# Reading a Minibinder Interface, Edit by Edit

Target, the GmrSD restriction endonucleases N-terminal domain-containing protein from Thiotrichales: MMNLDAVEQAGEQIWQTRKKMNYTTLGLTVAYTVQMLRDGEIYIPEYQGHIVWSDKKRMRLIESVLLGLPISEFFAVKIDEEKWELLDGVQRLTTLDAFLNNDIQLKNLERLSKCNGFRFSDFSALEQGKFESRGTRVVLLLENLRLETRLDLFMGINGLDKQATL

Starting template, a 71-residue minibinder: MLRIIRTRRDGDETIYDFSEGETLIVRPATPEDGATSPDMLRLLVLDPRGRPVAAFVMPRRYADMFLAAYQ

Predicted starting complex, target first:
């Protein structure tokens, strides 16, 4: 059983900490998100280039998008008015970019086996348009992200969990 | 854009000053810090007023990766 002071202290801590969280959620499309990457408006930091998806995982993503299944949200931080740093979703975004650029030939699809052998440009204009207009969600962290929050995110992205006491 | 503007050494500590006024102090981690191998480092974050706000323990290769993004 918690006394009243402990309850109030916990509530105050939640409120003060929540005020430090400044973010918005944006609904974009696959095409728009890929174009932001190509234009340099979304930047992939060097430290995120160490995890590379297998072909199987890339094919699963493309197949799920063709089927209309939800795309997991991306996480980014706003660096300035025209530039976002991507924090999560690197392999999803680079896979979508590569597919729209005809760099991926579909193979070993299970549910859409008749699409094996296709590149993006081989699909009908209707199917290309549907793919390009699929919704993406971006959680955009606003303002200067504090160094400790950058490290928290870095730890999570890399599967590390060791925080230390001060 | 956040970047390292100065690097200093003091004994076994390396001190990285960042452009927004924060500091990262890096040293070998101890078992009391939560280290499970000798290659682990402790990263201590100081806010712009010099107050400690967080600490992390990670293998050296990850600390190097993190820091490289801000060189």

Structures and outcomes here are all computed, not measured, so read every effect on binding as a prediction.

Trial 1. What is the expected binding outcome of E22D/L24R/F56W relative to the template? In the template, E22 on the third strand hydrogen-bonds to the backbone of the target's L147 and sits near its like-charged E148. L24, on the same strand, only grazes L147 and L151, while F56 on the fifth strand lies against E148, L151, D152 and M155. Result: likely much impaired, by prediction. The model finds no reliable placement for the edited binder, so its contacts can't be read. One plausible problem is the charge R24 brings near two greasy leucines, but the three edits can't be separated.

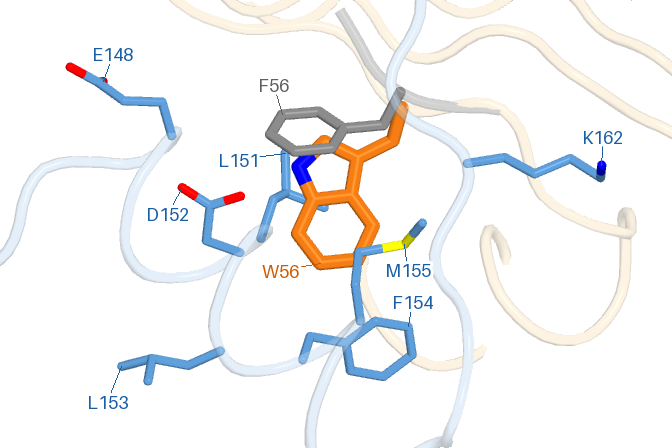
F56W, with the old side chain in gray, the new one in orange and target residues including L151, D152 and M155 in blue, the variant laid onto the earlier design's pose. In every panel, a dashed line is a polar contact in that particular model; only those that persist from model to model count as bonds in the text.

Trial 2. Good or bad for binding: R42Y/P48E/F56M? R42, on the fourth strand, hydrogen-bonds to the backbone of the target's T165. P48, in a loop, has no steady contact, and F56 is as before. Result: neither good nor bad, as predicted. Y42 keeps the bond to T165 and adds contact with A164, E48 forms a salt bridge with the target's R146, and M56 still covers L151, D152 and M155. The new contacts may be offset by what F56 and P52 give up, since P52 loses L166. The template stays as it was.

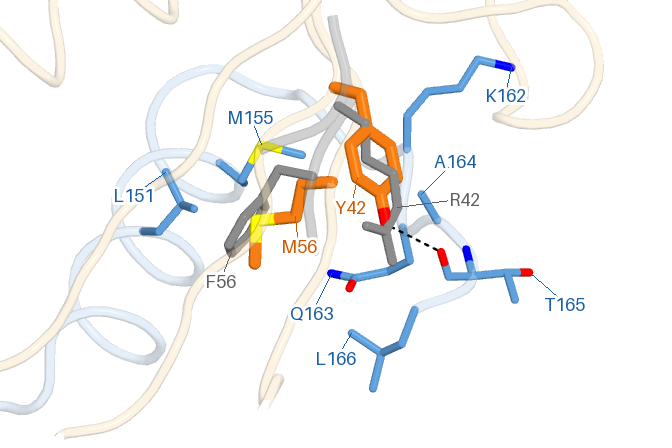
R42Y and F56M, near target residues including L151, M155, A164 and T165.

Trial 3. What happens to affinity for the target when V57T/Y70H/Q71W is introduced? V57 pairs backbone to backbone with the target's K162. Y70, near the chain's end, bonds to and packs against R150, and Q71, the last residue, has no steady contact. Result: predicted affinity rises. W71 now nestles among the target's L87, L141, L153, F154 and I157, and its backbone bonds to R150. H70 moves to I79 and E85, while T57 makes only faint contact with M155. A large aromatic side chain filling a greasy pocket is the likeliest gain, though the edits came together. All three join the template.

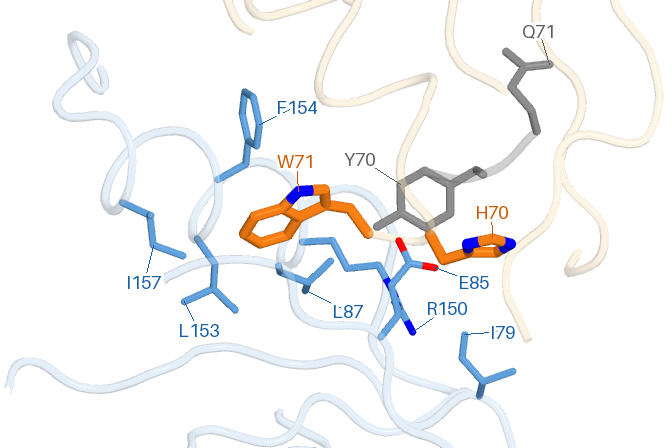
Y70H and Q71W, with the old binder laid onto the new pose, near target residues including E85, L87, L153 and F154.

Trial 4. What's the verdict on D47A/A55H/W71F? D47, in a loop, sits loosely near the target's R146, and A55 on the fifth strand brushes Q163, A164, T165 and L166. W71 fills the greasy pocket just described. Result: unfavourable, with weaker predicted binding. F71 keeps no steady contact at all, H55 still only brushes its neighbors, and E22 loses a salt bridge with R146. Phenylalanine is greasy too but smaller, so it may not hold the pocket as tryptophan does. The other two edits may also contribute. The template is unchanged.

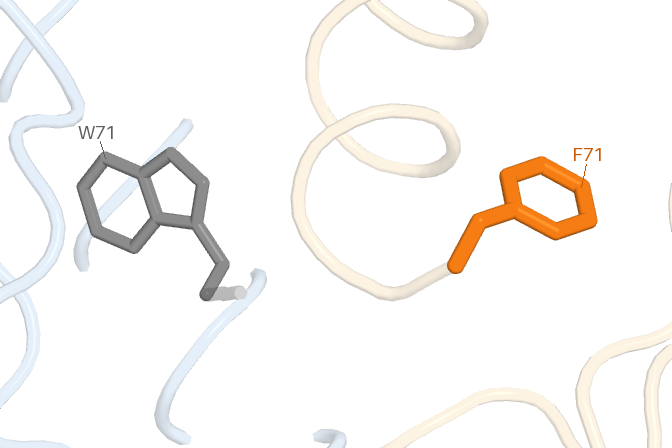
W71F, with the old binder laid onto the new pose and no target residue close enough to be drawn.

Trial 5. What is the expected binding outcome of R42I/P48W/Y62F relative to the template? R42 bonds to the backbone of the target's T165, P48 lies loosely by R146, and Y62, on the helix, packs against F154, N158 and L160. Result: likely impaired, according to the model. F62 touches the same three residues as before, whereas I42 and W48 have no steady contact. Isoleucine's side chain can't hydrogen-bond, so the lost link to T165 may matter, but no single edit can be blamed. The template stays.

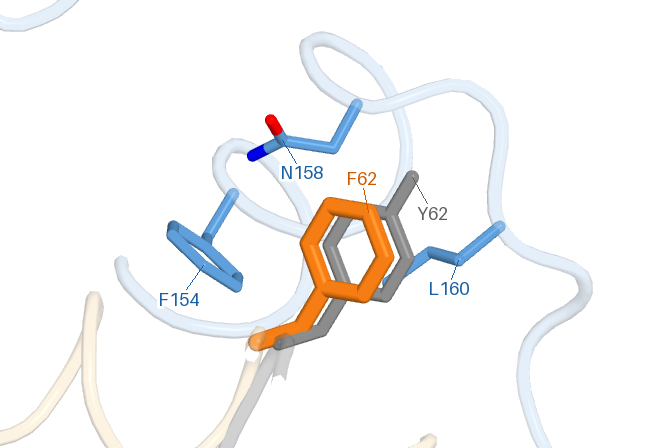
Y62F, near target residues F154, N158 and L160.

Trial 6. Good or bad for binding: L24I/R51E/F56Y? L24 grazes the target's L147 and L151, R51 in a loop touches nothing steadily, and F56 packs against L151, D152, M155 and A164. Result: predicted to be neither good nor bad. I24 settles against L147, and E51 is as idle as R51 was. Y56 gains hydrogen bonds to D152 and to the backbone of E148. Those gains don't show up in the predicted outcome, and the contacts don't say why. None of these edits is carried forward.

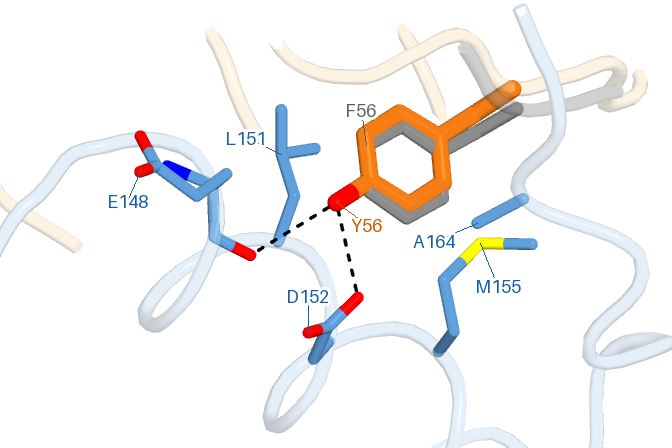
F56Y, near target residues including E148, L151, D152 and M155.

Trial 7. What happens to affinity for the target when L24I/Y62L/A69S is introduced? L24 grazes the target's L147 and L151, Y62 packs against F154, N158 and L160, and A69, in the closing loop, rests on Y47. Result: affinity is predicted to rise. I24 packs against L147, L62 keeps all three of Y62's neighbors, S69 stays on Y47, and W71 also reaches F75. Leucine may suit the greasy F154 and L160 better than tyrosine, with its polar hydroxyl, but the edits weren't tested apart. All three join the template.

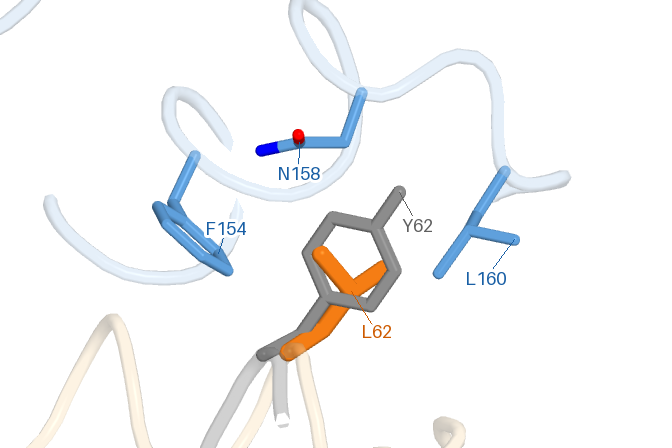
Y62L, near target residues F154, N158 and L160.

Trial 8. What's the verdict on F18N/E22R/A55Q? F18, on the second strand, packs against the target's L147. E22 forms a salt bridge with R146 and bonds to the backbone of L147, while A55 touches T165. Result: unfavourable, with much weaker binding predicted. N18 and Q55 have no steady contact, and R22 bonds to the backbone of L145 instead. Swapping the acid for a base puts like charges near R146, and N18 gives up greasy contact with L147; either could hurt. The template holds.

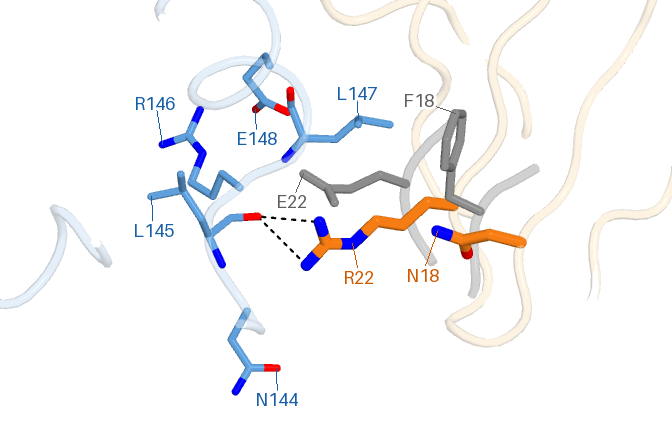
F18N and E22R, near target residues including R146, L147 and E148.

Trial 9. What is the expected binding outcome of M58K, a single edit, relative to the template? M58, on the fifth strand, packs against the target's M155. Result: likely much impaired, by prediction. K58 still touches M155, but E22 loses both its salt bridge with R146 and its bond to the backbone of L147. With nothing else edited, the drop belongs to this change. The likely reason is a charged side chain placed among greasy neighbors. The template keeps M58.

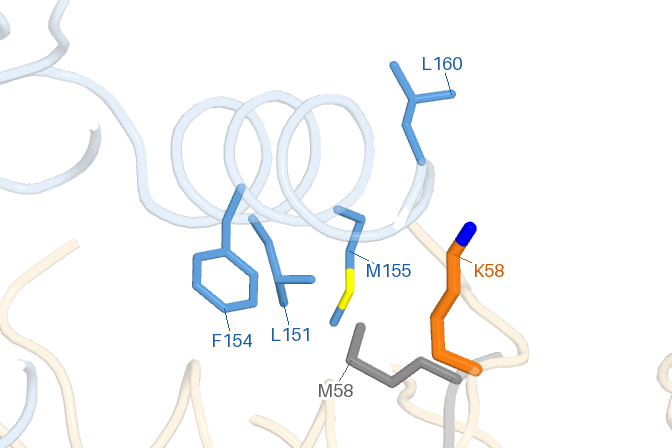
M58K, near target residues L151, F154, M155 and L160.

Trial 10. Good or bad for binding: E20Y/A55N/F66Y? E20, in a loop, comes loosely near the target's N144, A55 touches T165, and F66, on the helix, packs against L147, R150, L151 and F154. Result: bad, and by a wide predicted margin. No reliable placement emerges, so the new contacts are unknown. A hydroxyl added at F66's largely greasy site is one possible cost, but the trial can't single out an edit. The template is unchanged.

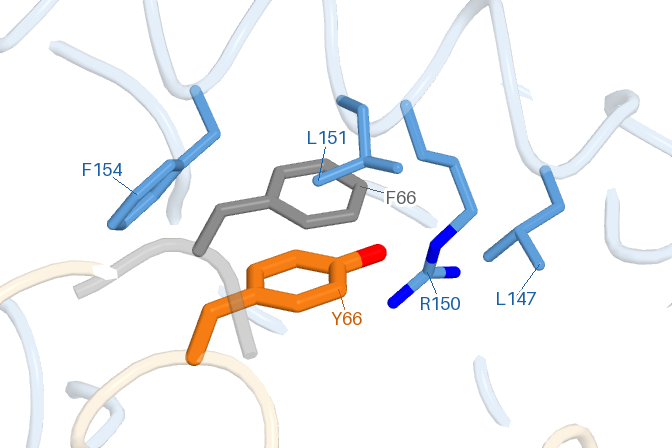
F66Y, near target residues L147, R150, L151 and F154.

Trial 11. What happens to affinity for the target when D39N/F56Y/W71R is introduced? D39, in a loop, touches nothing steadily. F56 packs against the target's L151, D152 and M155, and W71 fills its pocket of F75, L87, L141, L153, F154 and I157. Result: predicted affinity falls sharply. Y56 bonds to D152 and to the backbone of E148, but R71 has no steady contact, and H70 loses its bonds to Y47 and E85. A charged arginine is a poor match for a greasy pocket, which makes W71R the leading suspect. The template stays.

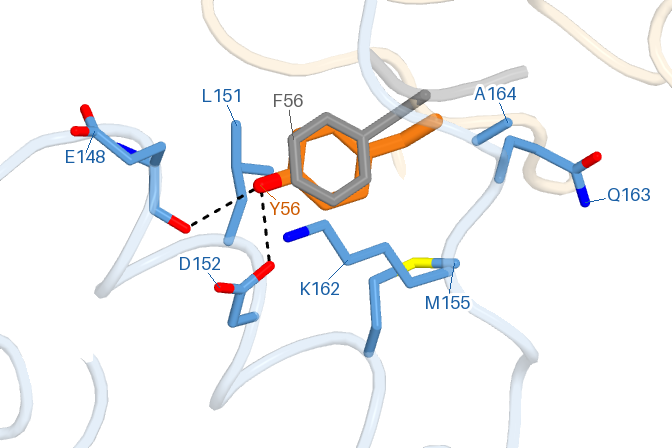
F56Y, near target residues including E148, L151, D152 and M155.

Trial 12. What's the verdict on E22H/F56E/W71M? E22 holds the target's R146 and the backbone of L147, F56 covers L151, D152 and M155, and W71 fills the pocket. Result: unfavourable, with much weaker predicted binding. The whole pose shifts. H22 bonds to E148, M71 has no steady contact, and E56 sits close to the like-charged D152. That repulsion and the empty pocket may both contribute. The template is kept.

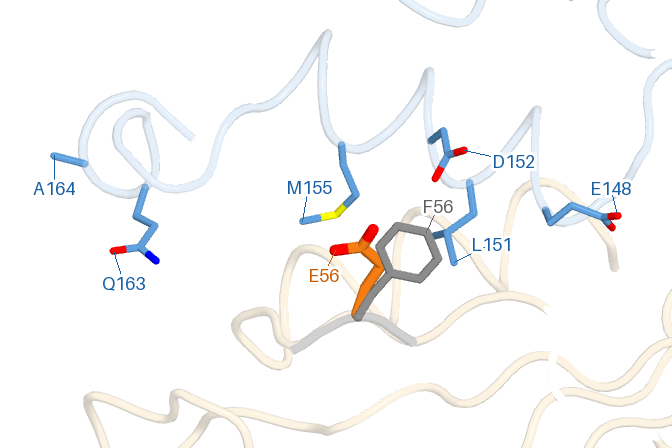
F56E, near target residues including E148, L151, D152 and M155.

Trial 13. What is the expected binding outcome of F18M/I24F/R42F relative to the template? F18 and I24 both pack against the target's L147, and R42 now only skims Q163 and T165. Result: likely much impaired in the prediction. The model gives no dependable placement, so the contacts can't explain the loss. All three new residues are greasy, so greasiness alone evidently isn't enough; size or shape may matter. The template doesn't change.

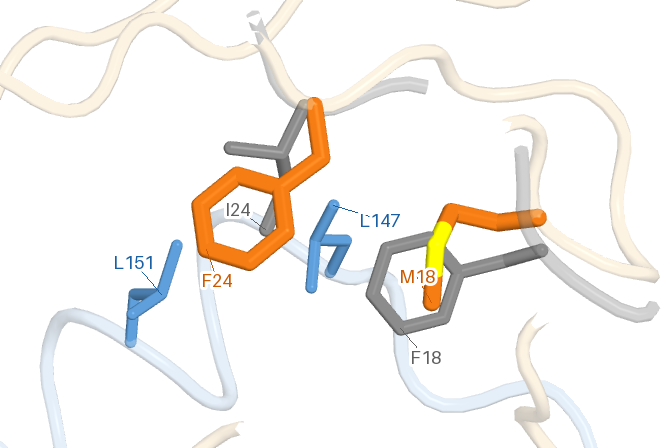
F18M and I24F, near target residues L147 and L151.

Trial 14. Good or bad for binding: E20D alone? E20 comes loosely near the target's N144. Result: good, by prediction. D20 forms a salt bridge with R146, taking over from E22, which also no longer crowds the like-charged E148. L2 adds contact with L147, and P48 with R146. The charge is the same but the side chain is shorter, which probably suits this spot better. D20 joins the template.

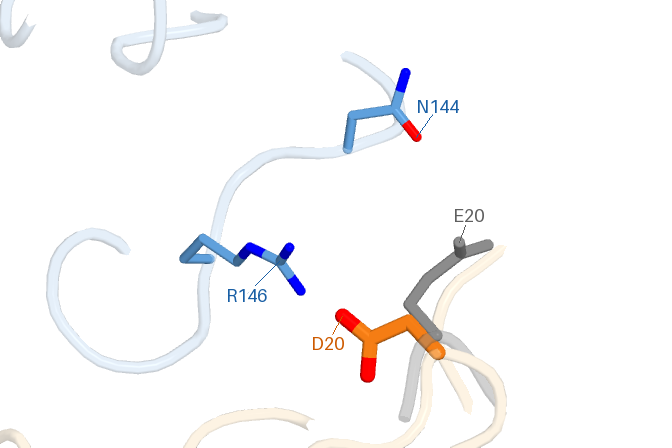
E20D, near target residues N144 and R146.

Trial 15. What happens to affinity for the target when F56Y is introduced by itself? F56 packs against the target's E148, L151, D152 and M155. Result: affinity is predicted to hold steady. Y56 bonds to D152 and to the backbone of E148, and still packs against L151 and M155. The new bonds may be offset by the cost of burying a polar hydroxyl. F56 stays in the template.

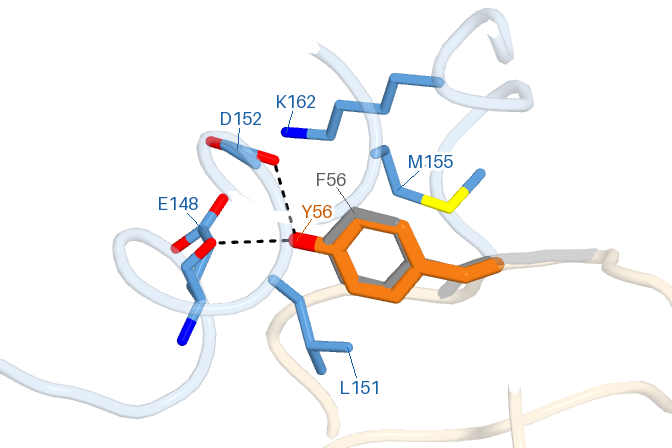
F56Y, near target residues E148, L151, D152, M155 and K162.

Trial 16. What's the verdict on A55V? A55 only brushes the target's Q163 and T165. Result: neutral, with predicted binding unchanged. V55 packs against L166, a modest greasy contact that seems too small to register. The template keeps A55.

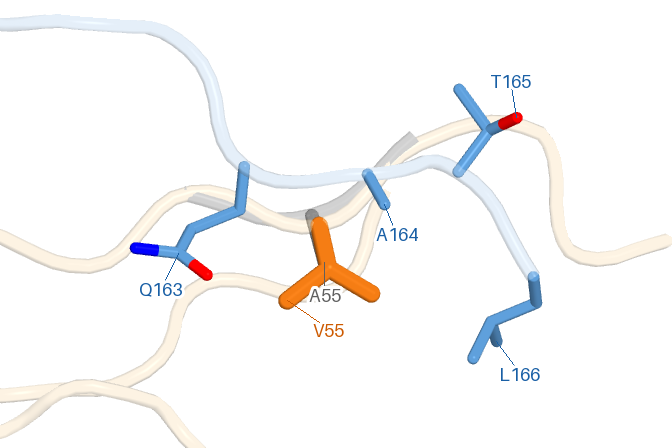
A55V, near target residues Q163, A164, T165 and L166.

Trial 17. What is the expected binding outcome of T36N relative to the template? T36, in a loop, has no steady contact with the target. Result: likely comparable, as modelled. N36 touches nothing either, and although H70's backbone gains a bond to R150, the outcome doesn't move. An edit this far from the target has little to act on. T36 stays.

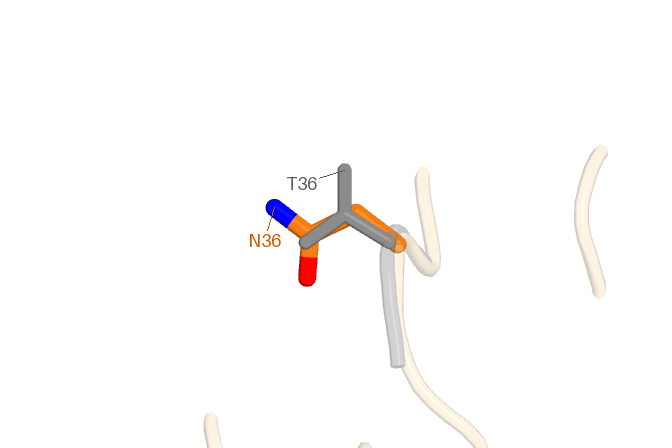
T36N, with no target residue close enough to be drawn.

The best design overall is the template left by trial 14, carrying E20D/L24I/V57T/Y62L/A69S/Y70H/Q71W, and its binding is predicted to be far better than the start's: MLRIIRTRRDGDETIYDFSDGETIIVRPATPEDGATSPDMLRLLVLDPRGRPVAAFTMPRRLADMFLASHW

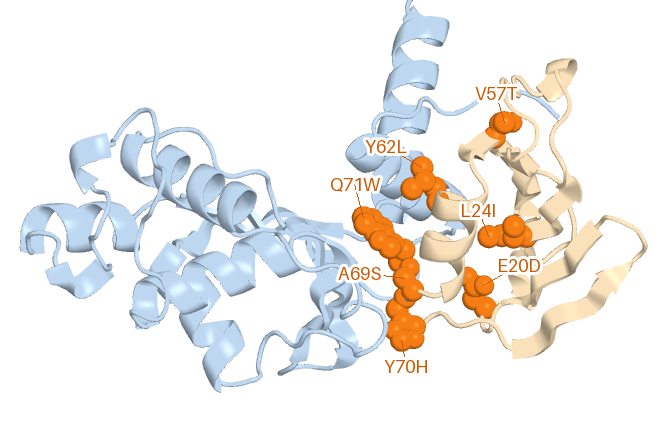
The whole final complex, with the target in pale blue, the binder in pale orange and the side chains that differ from the start as orange spheres.

What this target wants from a binder. The predictions favor a large aromatic at position 71, where tryptophan fills the pocket of F75, L87, L141, L153, F154 and I157. Phenylalanine, methionine and arginine all lost that contact in trials predicted to be worse, though always alongside other edits. Around the target's L147, L151, F154 and M155, they favor greasy residues at 18, 24, 58, 62 and 66, with shape mattering as well. Lysine at 58 is the clearest warning, since it was tested alone. Position 56 accepts phenylalanine or tyrosine equally, and perhaps methionine.

Near the target's R146, they favor acids: aspartate at 20, a gain seen in isolation, and glutamate at 22, where every replacement came in a losing combination. Position 55 tolerates valine, while its polar replacements appeared only in losing sets. What to avoid is charge in the greasy patches, a base facing R146, and a smaller side chain in the tryptophan pocket. Edits at positions that don't touch the target, such as 36, are expected to change little.